# Fitting an antibody to an L,D-transpeptidase domain

The target is a protein from unclassified Gammaproteobacteria that contains an L,D-transpeptidase catalytic domain. The binder is an antibody Fv, the paired variable domains of a heavy and a light chain.

Target sequence: MDEVADYGNYSDLPRQITSPGERIFIFSPRLLRWAAYDAQGYQVASGKANGGADFCEELGRPCHTPSGSFRIHAKKGADCISNTFPLPNGGALMPYCMFFQGGFAIHGSPFISNDNTSHGCIRVYTDAAQWLHRYFLQTGTKVIVLPY

Starting antibody: VH: QVQLTESGPGLVAPSQSLSITCTVSGFSLTFNEVHWVRQPPGKGLEWLVVINFDDKTDYNSALKSRLSISKDNSKSQVFLKMNSLQTDDTAMYYCARSLTLKYWGQGTTLTVSS VL: DIELTQSPATLSVTPGDSVSLSCRASQSIAGMLHWYQQKSHESPRLLIKYAITLTSGIPSRFSGSGSGTDFTLSINSVETEDFGMYFCQQDYDEETTFGGGTKLEIK

This is the structural model for those sequences.
């Protein structure tokens, strides 16, 4: 099974949306897809993603990625590490982490399962995270997380 | 399927300017970045420049003063220009797609000689 | 600014041997290192990305390891089609650089 994929033109999300003059990143936990849209509403990149699980055994509770509209408020580089996971001291690698709501971030992963299995972060392939970090997601960029 | 094809003048005199074209197919320049990389004969690889979908660019700092990159989305073409050519600019010039440089053209040879 | 040093410059081996190629970075690059194979008169071919991740279509005899400054490409049981040049590339900074290469040649 090929676990390494380029970001590209995955078309499970719309090729065009109505977007009034700003870049938007959309994650669908139902489709297990992300898409980036330019200020005119055209999709410029997309790829495989997953989000938070229905239940996190480590936490003893659900850990869905928050649904709604958010904005990137902080970014860290290739050396980004979780302060929380694995419990209790953190240390899990989160390359190119891009925080959109409290401690929830979009970040790279070498492996993306075909189900929502994170503790709430949006995981994308590391090459996608690197591209998003360098070229697309800035502080203030809109992030939409669709419902489960 | 993704393809990249380089074309250029082949032979250029020193002090002249170079223009090399990368023609792409199987993807849109409105979606992805394109890189230029060169390789002098018998030597290693040297990254030159990238242009992204929104025309953001990053240059090899040692060569930045002599390089420019542009594209024409409607023609699916990316253009590399290099000024003040010298004999040590003789190399194979490749265009490549993706940050991990997964997709490469076959290259075009530039010889800088009197 | 980030230099990559590949060693050895040349490896002479017999098919069936197992080998390791070294790439050392002048500073930590976390895991942002890629490996390429280049055969004579061909374009480079991506083998390993982000230090450890095998690219689709690359044989499982290739593997990568390392983090920080020291990285290794391993080939388990070299085959005749494996002879050629091997390059590492760092992509930690926006200005990417390549190592000088290791030539894998038949003994």
């Amino acid at each position: 099974m090929d676990e390494v994929a380029d970001y590209g033109n995955y078309s499970d999300l719309p090729r065009q949306i109505t977007s009034p003059g700003e870049r938007i990143f959309i994650f669908s936990p139902r489709l297990l897809r992300w898409a980036a849209y330019d200020a005119q509403g055209y999709q410029v990149a997309s790829g495989k993603a997953n989000g938070g699980a229905d239940f996190c055994e480590e936490l003893g509770r659900p850990c869905h990625t928050p649904s709604g509209s958010f904005r990137i408020h902080a970014k860290k580089g290739a050396d980004c590490i979780s302060n929380t996971f694995p419990l209790p001291n953190g240390g899990a690698l989160m390359p190119y982490c891009m925080f959109f709501q409290g401690g929830f971030a979009i970040h790279g992963s070498p492996f993306i399962s075909n189900d929502n299995t994170s503790h709430g972060c949006i995981r994308v392939y590391t090459d996608a995270a690197q591209w998003l970090h360098r070229y697309f997601l800035q502080t203030g960029t809109k992030v939409i997380v669709l419902p489960y | 399927q993704v393809q990249l094809t380089e074309s250029g003048p082949g032979l250029v005199a020193p002090s002249q300017s170079l223009s090399i074209t990368c023609t792409v197919s199987g993807f849109s320049l409105t979606f992805n970045e394109v890189h230029w990389v060169r390789q002098p004969p018998g030597k290693g690889l040297e990254w030159l420049v990238v242009i992204n979908f929104d025309d953001k660019t990053d240059y090899n700092s040692a060569l930045k003063s002599r390089l420019s990159i542009s594209k024409d989305n409607s023609k699916s073409q990316v253009f590399l220009k290099m000024n003040s050519l010298q004999t040590d600019d003789t190399a194979m010039y490749y265009c490549a797609r993706s940050l991990t440089l997964k997709y490469w053209g076959q290259g075009t040879t530039l010889t800088v000689s009197s | 600014d980030i230099e990559l040093t590949q060693s050895p410059a040349t490896l002479s081996v017999t098919p069936g041997d197992s080998v390791s190629l070294s790439c050392r970075a002048s500073q930590s690059i976390a895991g942002m290192l890629h490996w390429y194979q280049q055969k004579s008169h061909e374009s480079p071919r991506l083998l390993i990305k982000y230090a450890i991740t095998l690219t689709s279509g690359i044989p499982s005899r290739f593997s990568g390891s390392g983090s920080g400054t020291d990285f290794t490409l391993s080939i388990n049981s070299v085959e005749t089609e494996d002879f050629g040049m091997y390059f590492c590339q760092q992509d930690y900074d926006e200005e990417t650089t390549f190592g000088g290469g290791t030539k894998l040649e038949i003994k």

The site centres on a helical stretch of the target, running from polar Thr126, Asp127 and Gln130 to bulky Trp131, Arg134, Tyr135 and Phe136. Around it lie Val44, on a strand, and loops carrying Asp6, Tyr7, Arg23, Ala78 and Asp79. All structures and binding outcomes here are computed predictions, with no laboratory measurement behind them.

Antibody residues carry H: or L: for their chain, and target residues have no prefix. Numbering is sequential along each chain. Each design is made from the parent, the best design so far, and compared with it.

## The target helix and its surroundings

What happens with H:phenylalanine 31 to tyrosine and L:tyrosine 50 to aspartate? H:Phe31, in the binding loop CDR-H1, rests against Gln43 and Val44. L:Tyr50, in CDR-L2, covers Thr126 and Asp127 and hydrogen-bonds to Gln130. The pair is predicted to weaken binding greatly, and no reliable pose emerges. Placing an acid beside Asp127 could plausibly cause repulsion.

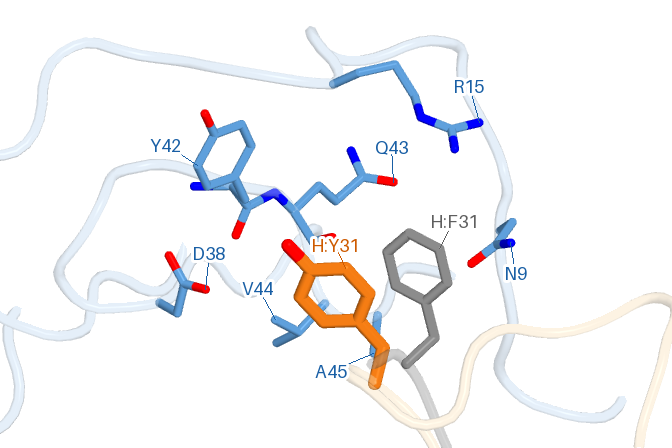
H:phenylalanine 31 to tyrosine is overlaid on the parent's pose near Gln43 and Val44, with the old side chain gray, the new one orange and target residues blue. Each close-up shows one of several predicted models, with close polar atoms joined by dashes; a bond that most other predictions lack is treated as absent in the text.

How about H:arginine 97 to asparagine with L:threonine 53 to tryptophan? The CDR-H3 arginine forms a salt bridge with Asp6, while the CDR-L2 threonine only grazes Pro110. Predicted binding weakens sharply, leaving the antibody's placement uncertain. Asparagine cannot keep the salt bridge, and tryptophan may be too large for its spot.

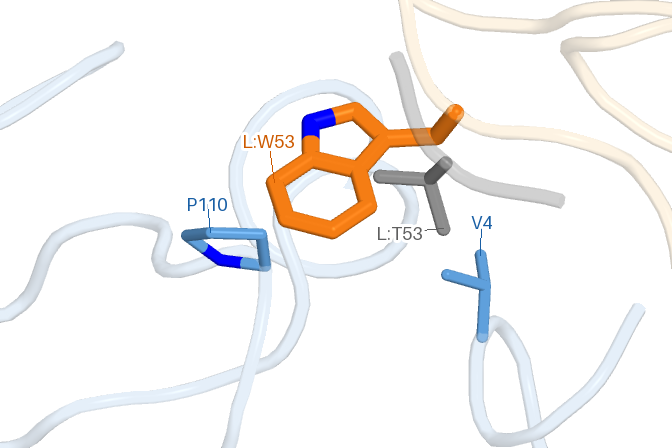
L:threonine 53 to tryptophan is shown beside Val4 and Pro110.

What follows from H:valine 50 to phenylalanine and L:tyrosine 50 to threonine? H:Val50, in CDR-H2, just reaches Tyr135, and L:Tyr50 lies on the polar end of the helix. This design is predicted to bind far more weakly and has no dependable pose. Threonine retains a hydroxyl but is probably too short to reach Gln130.

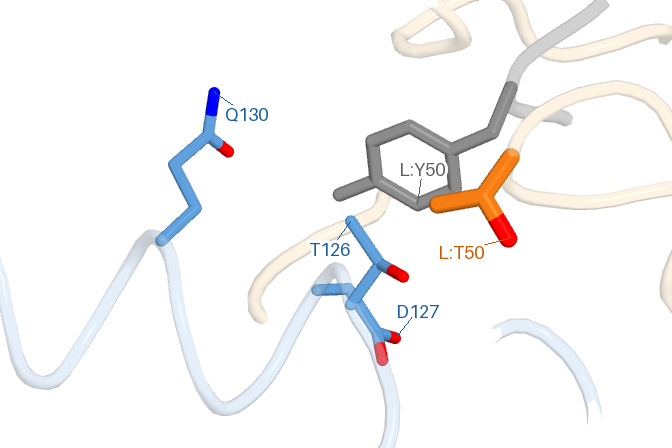
L:tyrosine 50 to threonine appears with Thr126, Asp127 and Gln130.

Where do H:glutamate 33 to tryptophan and L:tyrosine 50 to asparagine lead? H:Glu33, in CDR-H1, hydrogen-bonds to Tyr7, as L:Tyr50 does to Gln130. A large weakening is predicted, with the complex too uncertain to read. Both substitutions alter the reach of a polar side chain, so either could disrupt its bonding.

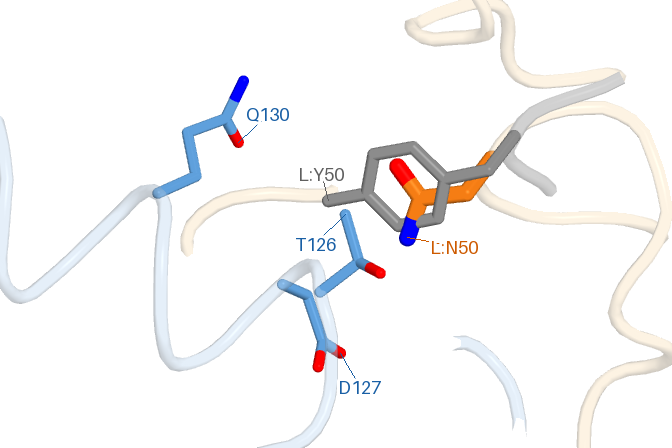
Thr126, Asp127 and Gln130 surround L:tyrosine 50 to asparagine.

What if H:tyrosine 103 to lysine accompanies L:tyrosine 50 to lysine? The former tyrosine, in CDR-H3, brushes Asp6, and the latter sits against Thr126 and Asp127. Binding is predicted to weaken steeply, without a trustworthy pose. Lysines near acids look attractive, but a flexible charged chain may be a poor substitute for a flat ring.

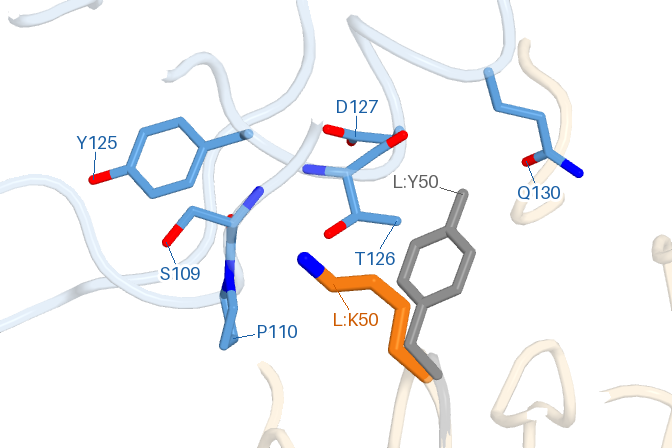
L:tyrosine 50 to lysine is overlaid on the parent's pose near Thr126, Asp127 and Gln130.

And if L:tyrosine 50 to lysine comes with H:phenylalanine 53 to leucine? L:Tyr50 holds the helix's polar end, while H:Phe53, in CDR-H2, nestles among Val44, Trp131 and Phe136. The prediction is again much weaker binding with no settled pose. Leucine may fill that hydrophobic patch less well, although the lysine alone could be responsible.

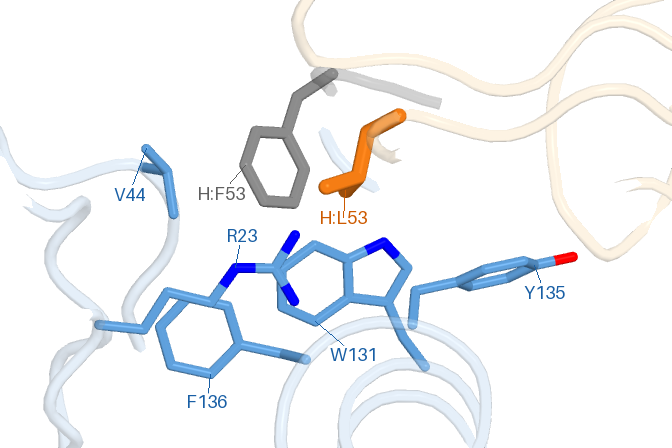
H:phenylalanine 53 to leucine is drawn among Val44, Trp131, Tyr135 and Phe136.

## CDR-H3 and CDR-L3

What comes of H:serine 98 to aspartate and L:aspartate 91 to asparagine? H:Ser98 lightly touches Tyr7. L:Asp91 makes backbone hydrogen bonds to Gln130 and Arg134, and its side chain also bonds to Gln130. Together, the substitutions are predicted to strengthen binding, and this design becomes the parent. L:Asn91 keeps the same bonds, while H:Asp98 sits near the like-charged Asp6, so these contacts do not explain the gain.

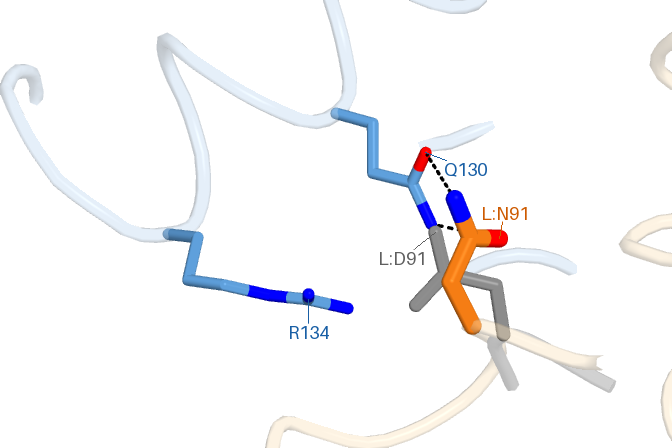
L:aspartate 91 to asparagine is shown with Gln130 and Arg134.

## The heavy chain around Val44 and Trp131

How does the new parent respond to H:phenylalanine 31 to tyrosine and H:phenylalanine 53 to proline? Here H:Phe31 contacts Gly8, Asn9, Gln43 and Val44, and H:Phe53 meets Val44, Trp131 and Phe136. Binding is predicted to weaken. The pose shifts, with H:Tyr31 touching Val44 and making a backbone hydrogen bond to Trp131, and H:Pro53 resting on Tyr135. H:Asn52 switches its hydrogen bond from Trp131 to Tyr135, and H:Glu33 leaves Tyr7. The new contacts probably fail to repay those lost.

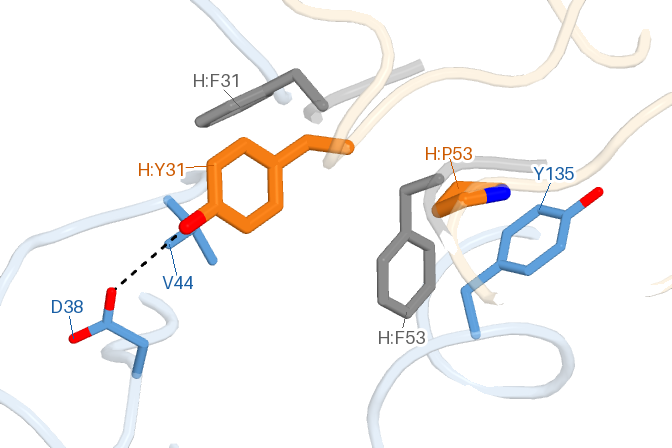
H:phenylalanine 31 to tyrosine and H:phenylalanine 53 to proline appear near Val44 and Tyr135, with the parent overlaid on the new pose.

What about H:phenylalanine 31 to isoleucine with H:glutamate 33 to tryptophan? These replace the ring beside Gln43 and Val44 and the acid bonded to Tyr7. Weaker binding is predicted. H:Ile31 keeps only the Val44 contact, and H:Trp33 leans on Trp131. Tyr7 loses its hydrogen bonds with position H:33 and with H:Leu99, which suggests that holding this loop matters more than adding a ring.

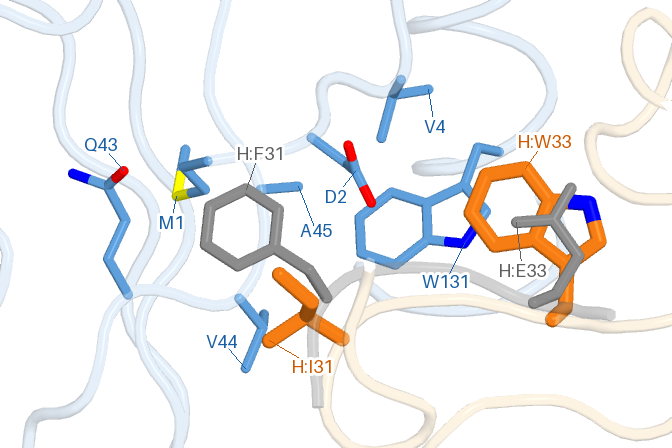
H:phenylalanine 31 to isoleucine and H:glutamate 33 to tryptophan are shown with Gln43, Val44 and Trp131.

What is the effect of H:aspartate 54 to histidine and H:leucine 99 to phenylalanine? H:Asp54, in CDR-H2, forms a salt bridge with Arg23. H:Leu99, in CDR-H3, fits against Gln130 and Trp131 and makes a backbone hydrogen bond to Tyr7. The substitutions are predicted to weaken binding severely, and no convincing pose remains. Losing the charge pair, crowding the helix, or both could account for it.

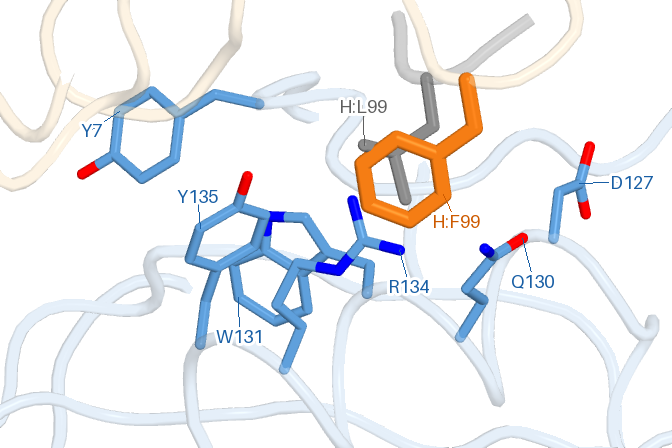
H:leucine 99 to phenylalanine is drawn amid Tyr7, Gln130, Trp131 and Tyr135.

How do H:arginine 97 to histidine and H:leucine 99 to tyrosine fare? In this parent the arginine has no stable target contact, whereas the leucine lies between Tyr7 and the helix. Predicted binding is far weaker, and the pose is unresolved. Both designs with a ring at H:99 share this fate, hinting at limited room, though neither isolates that substitution.

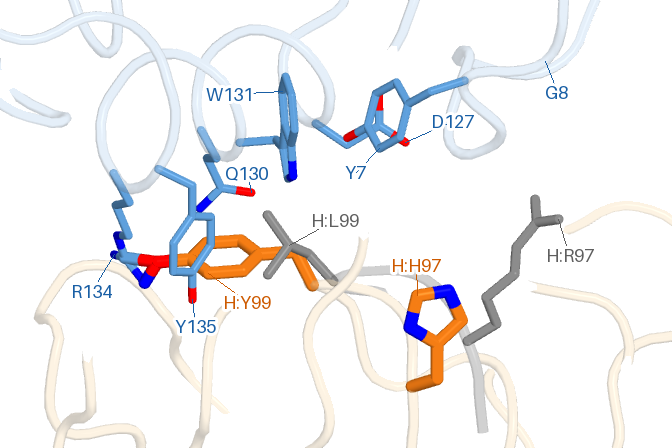
H:leucine 99 to tyrosine and H:arginine 97 to histidine appear with Tyr7, Gln130 and Trp131.

## Tyr135 and the flanking loops

What do H:valine 50 to glutamate and L:methionine 32 to leucine do? The valine skims Tyr135, and the CDR-L1 methionine lies against Ala78 and Tyr96. They are predicted to weaken binding greatly. L:Leu32 keeps the same neighbours, and H:Glu50 contacts and hydrogen-bonds to Tyr135, which loses its bond with H:Asp58. That exchange hardly explains so large a drop, though partly burying a charge might contribute.

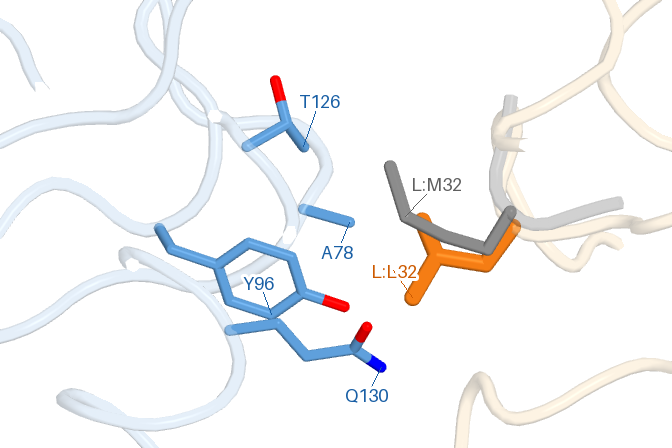
L:methionine 32 to leucine is shown near Ala78 and Tyr96.

What changes with H:phenylalanine 31 to serine and H:asparagine 52 to serine? The ring touches Gly8, Asn9, Gln43 and Val44, while the CDR-H2 asparagine hydrogen-bonds to Trp131 and touches Tyr135. Binding is predicted to strengthen, making this design the parent. H:Ser31 hydrogen-bonds to the backbone of Val44, and H:Ser52 stays against Tyr135. H:Glu33 now bonds to Trp131 and contacts Tyr135, H:Phe53 trades Phe136 for Tyr135, and H:Asp58 loses its bond to Tyr135. Smaller side chains may let their neighbours settle against the helix, but neither serine can be credited alone.

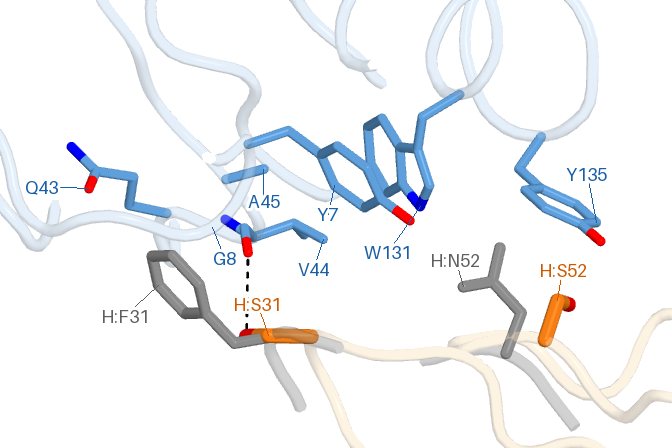
H:phenylalanine 31 to serine and H:asparagine 52 to serine are drawn with Val44, Trp131 and Tyr135.

How does L:alanine 30 to arginine play out alongside L:glutamate 94 to phenylalanine? The CDR-L1 alanine touches Ala78, and the CDR-L3 glutamate lies along Arg134. Much weaker binding is predicted. L:Arg30 gains a salt bridge with Asp79 and L:Phe94 stays on Arg134, but the pose moves. H:Phe53 regains Phe136, while H:Glu33 loses its bond to Tyr7 and L:Lys49 leaves Val4. The movement, or the missing negative charge near Arg134, may outweigh the new bridge.

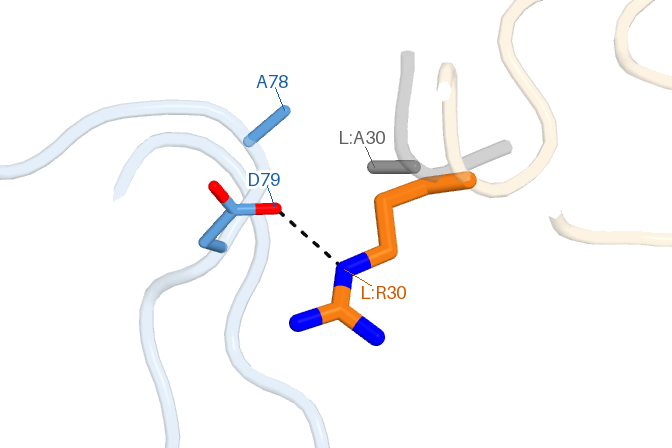
L:alanine 30 to arginine appears beside Ala78 and Asp79.

What results from H:aspartate 54 to threonine and L:alanine 30 to valine? The aspartate pairs with Arg23, and the alanine meets Ala78. This combination is predicted to weaken binding. H:Thr54 makes only glancing contact with Arg23 and Tyr135. L:Val30 touches Ala78 and Asp79, but L:Tyr92 loses its hydrogen bond to Asp79. The added packing probably cannot replace those polar interactions.

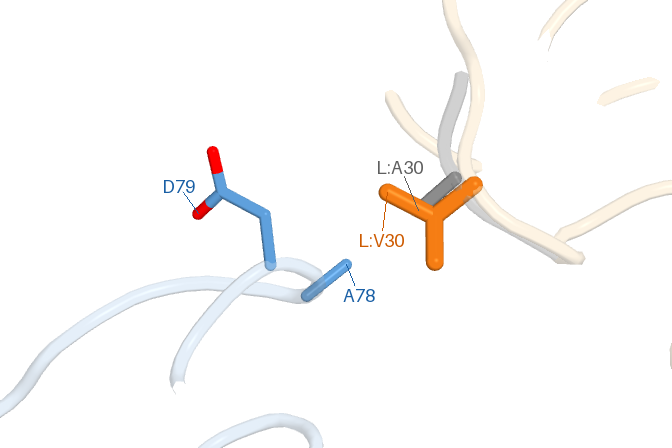
L:alanine 30 to valine is shown with Ala78 and Asp79.

## The whole interface

The best design carries H:serine 98 to aspartate, L:aspartate 91 to asparagine, H:phenylalanine 31 to serine and H:asparagine 52 to serine. It is predicted to bind far more strongly than the start, with a confidently modelled interface.

Final antibody: VH: QVQLTESGPGLVAPSQSLSITCTVSGFSLTSNEVHWVRQPPGKGLEWLVVISFDDKTDYNSALKSRLSISKDNSKSQVFLKMNSLQTDDTAMYYCARDLTLKYWGQGTTLTVSS VL: DIELTQSPATLSVTPGDSVSLSCRASQSIAGMLHWYQQKSHESPRLLIKYAITLTSGIPSRFSGSGSGTDFTLSINSVETEDFGMYFCQQNYDEETTFGGGTKLEIK

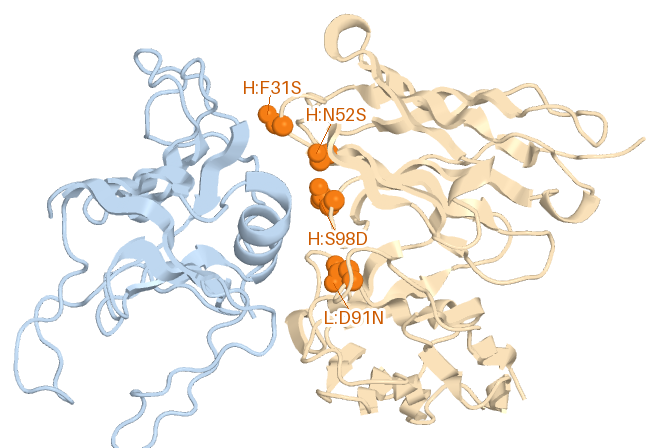
The final complex shows the target in pale blue and the antibody in pale orange, with side chains that differ from the start as orange spheres.

What does this target want from a binder? Substitutions came in pairs, so lessons about single positions are inferences. Along the helix, the predictions favor tyrosine at L:50, leucine at H:99, phenylalanine at H:53 and a hydrogen-bonding side chain such as asparagine at L:91. They also favor small polar residues at H:31 and H:52, with glutamate at H:33 linking Tyr7 and Trp131. Salt bridges surround this core, pairing H:Asp54 with Arg23, H:Arg97 with Asp6 and L:Lys49 with Asp127.

The predictions disfavor designs that replace L:Tyr50, put rings at H:33 or H:99, give up the acid at H:54, or enlarge H:50 or L:30. A new contact deserves caution whenever it comes at the expense of existing hydrogen bonds, especially those to Tyr7.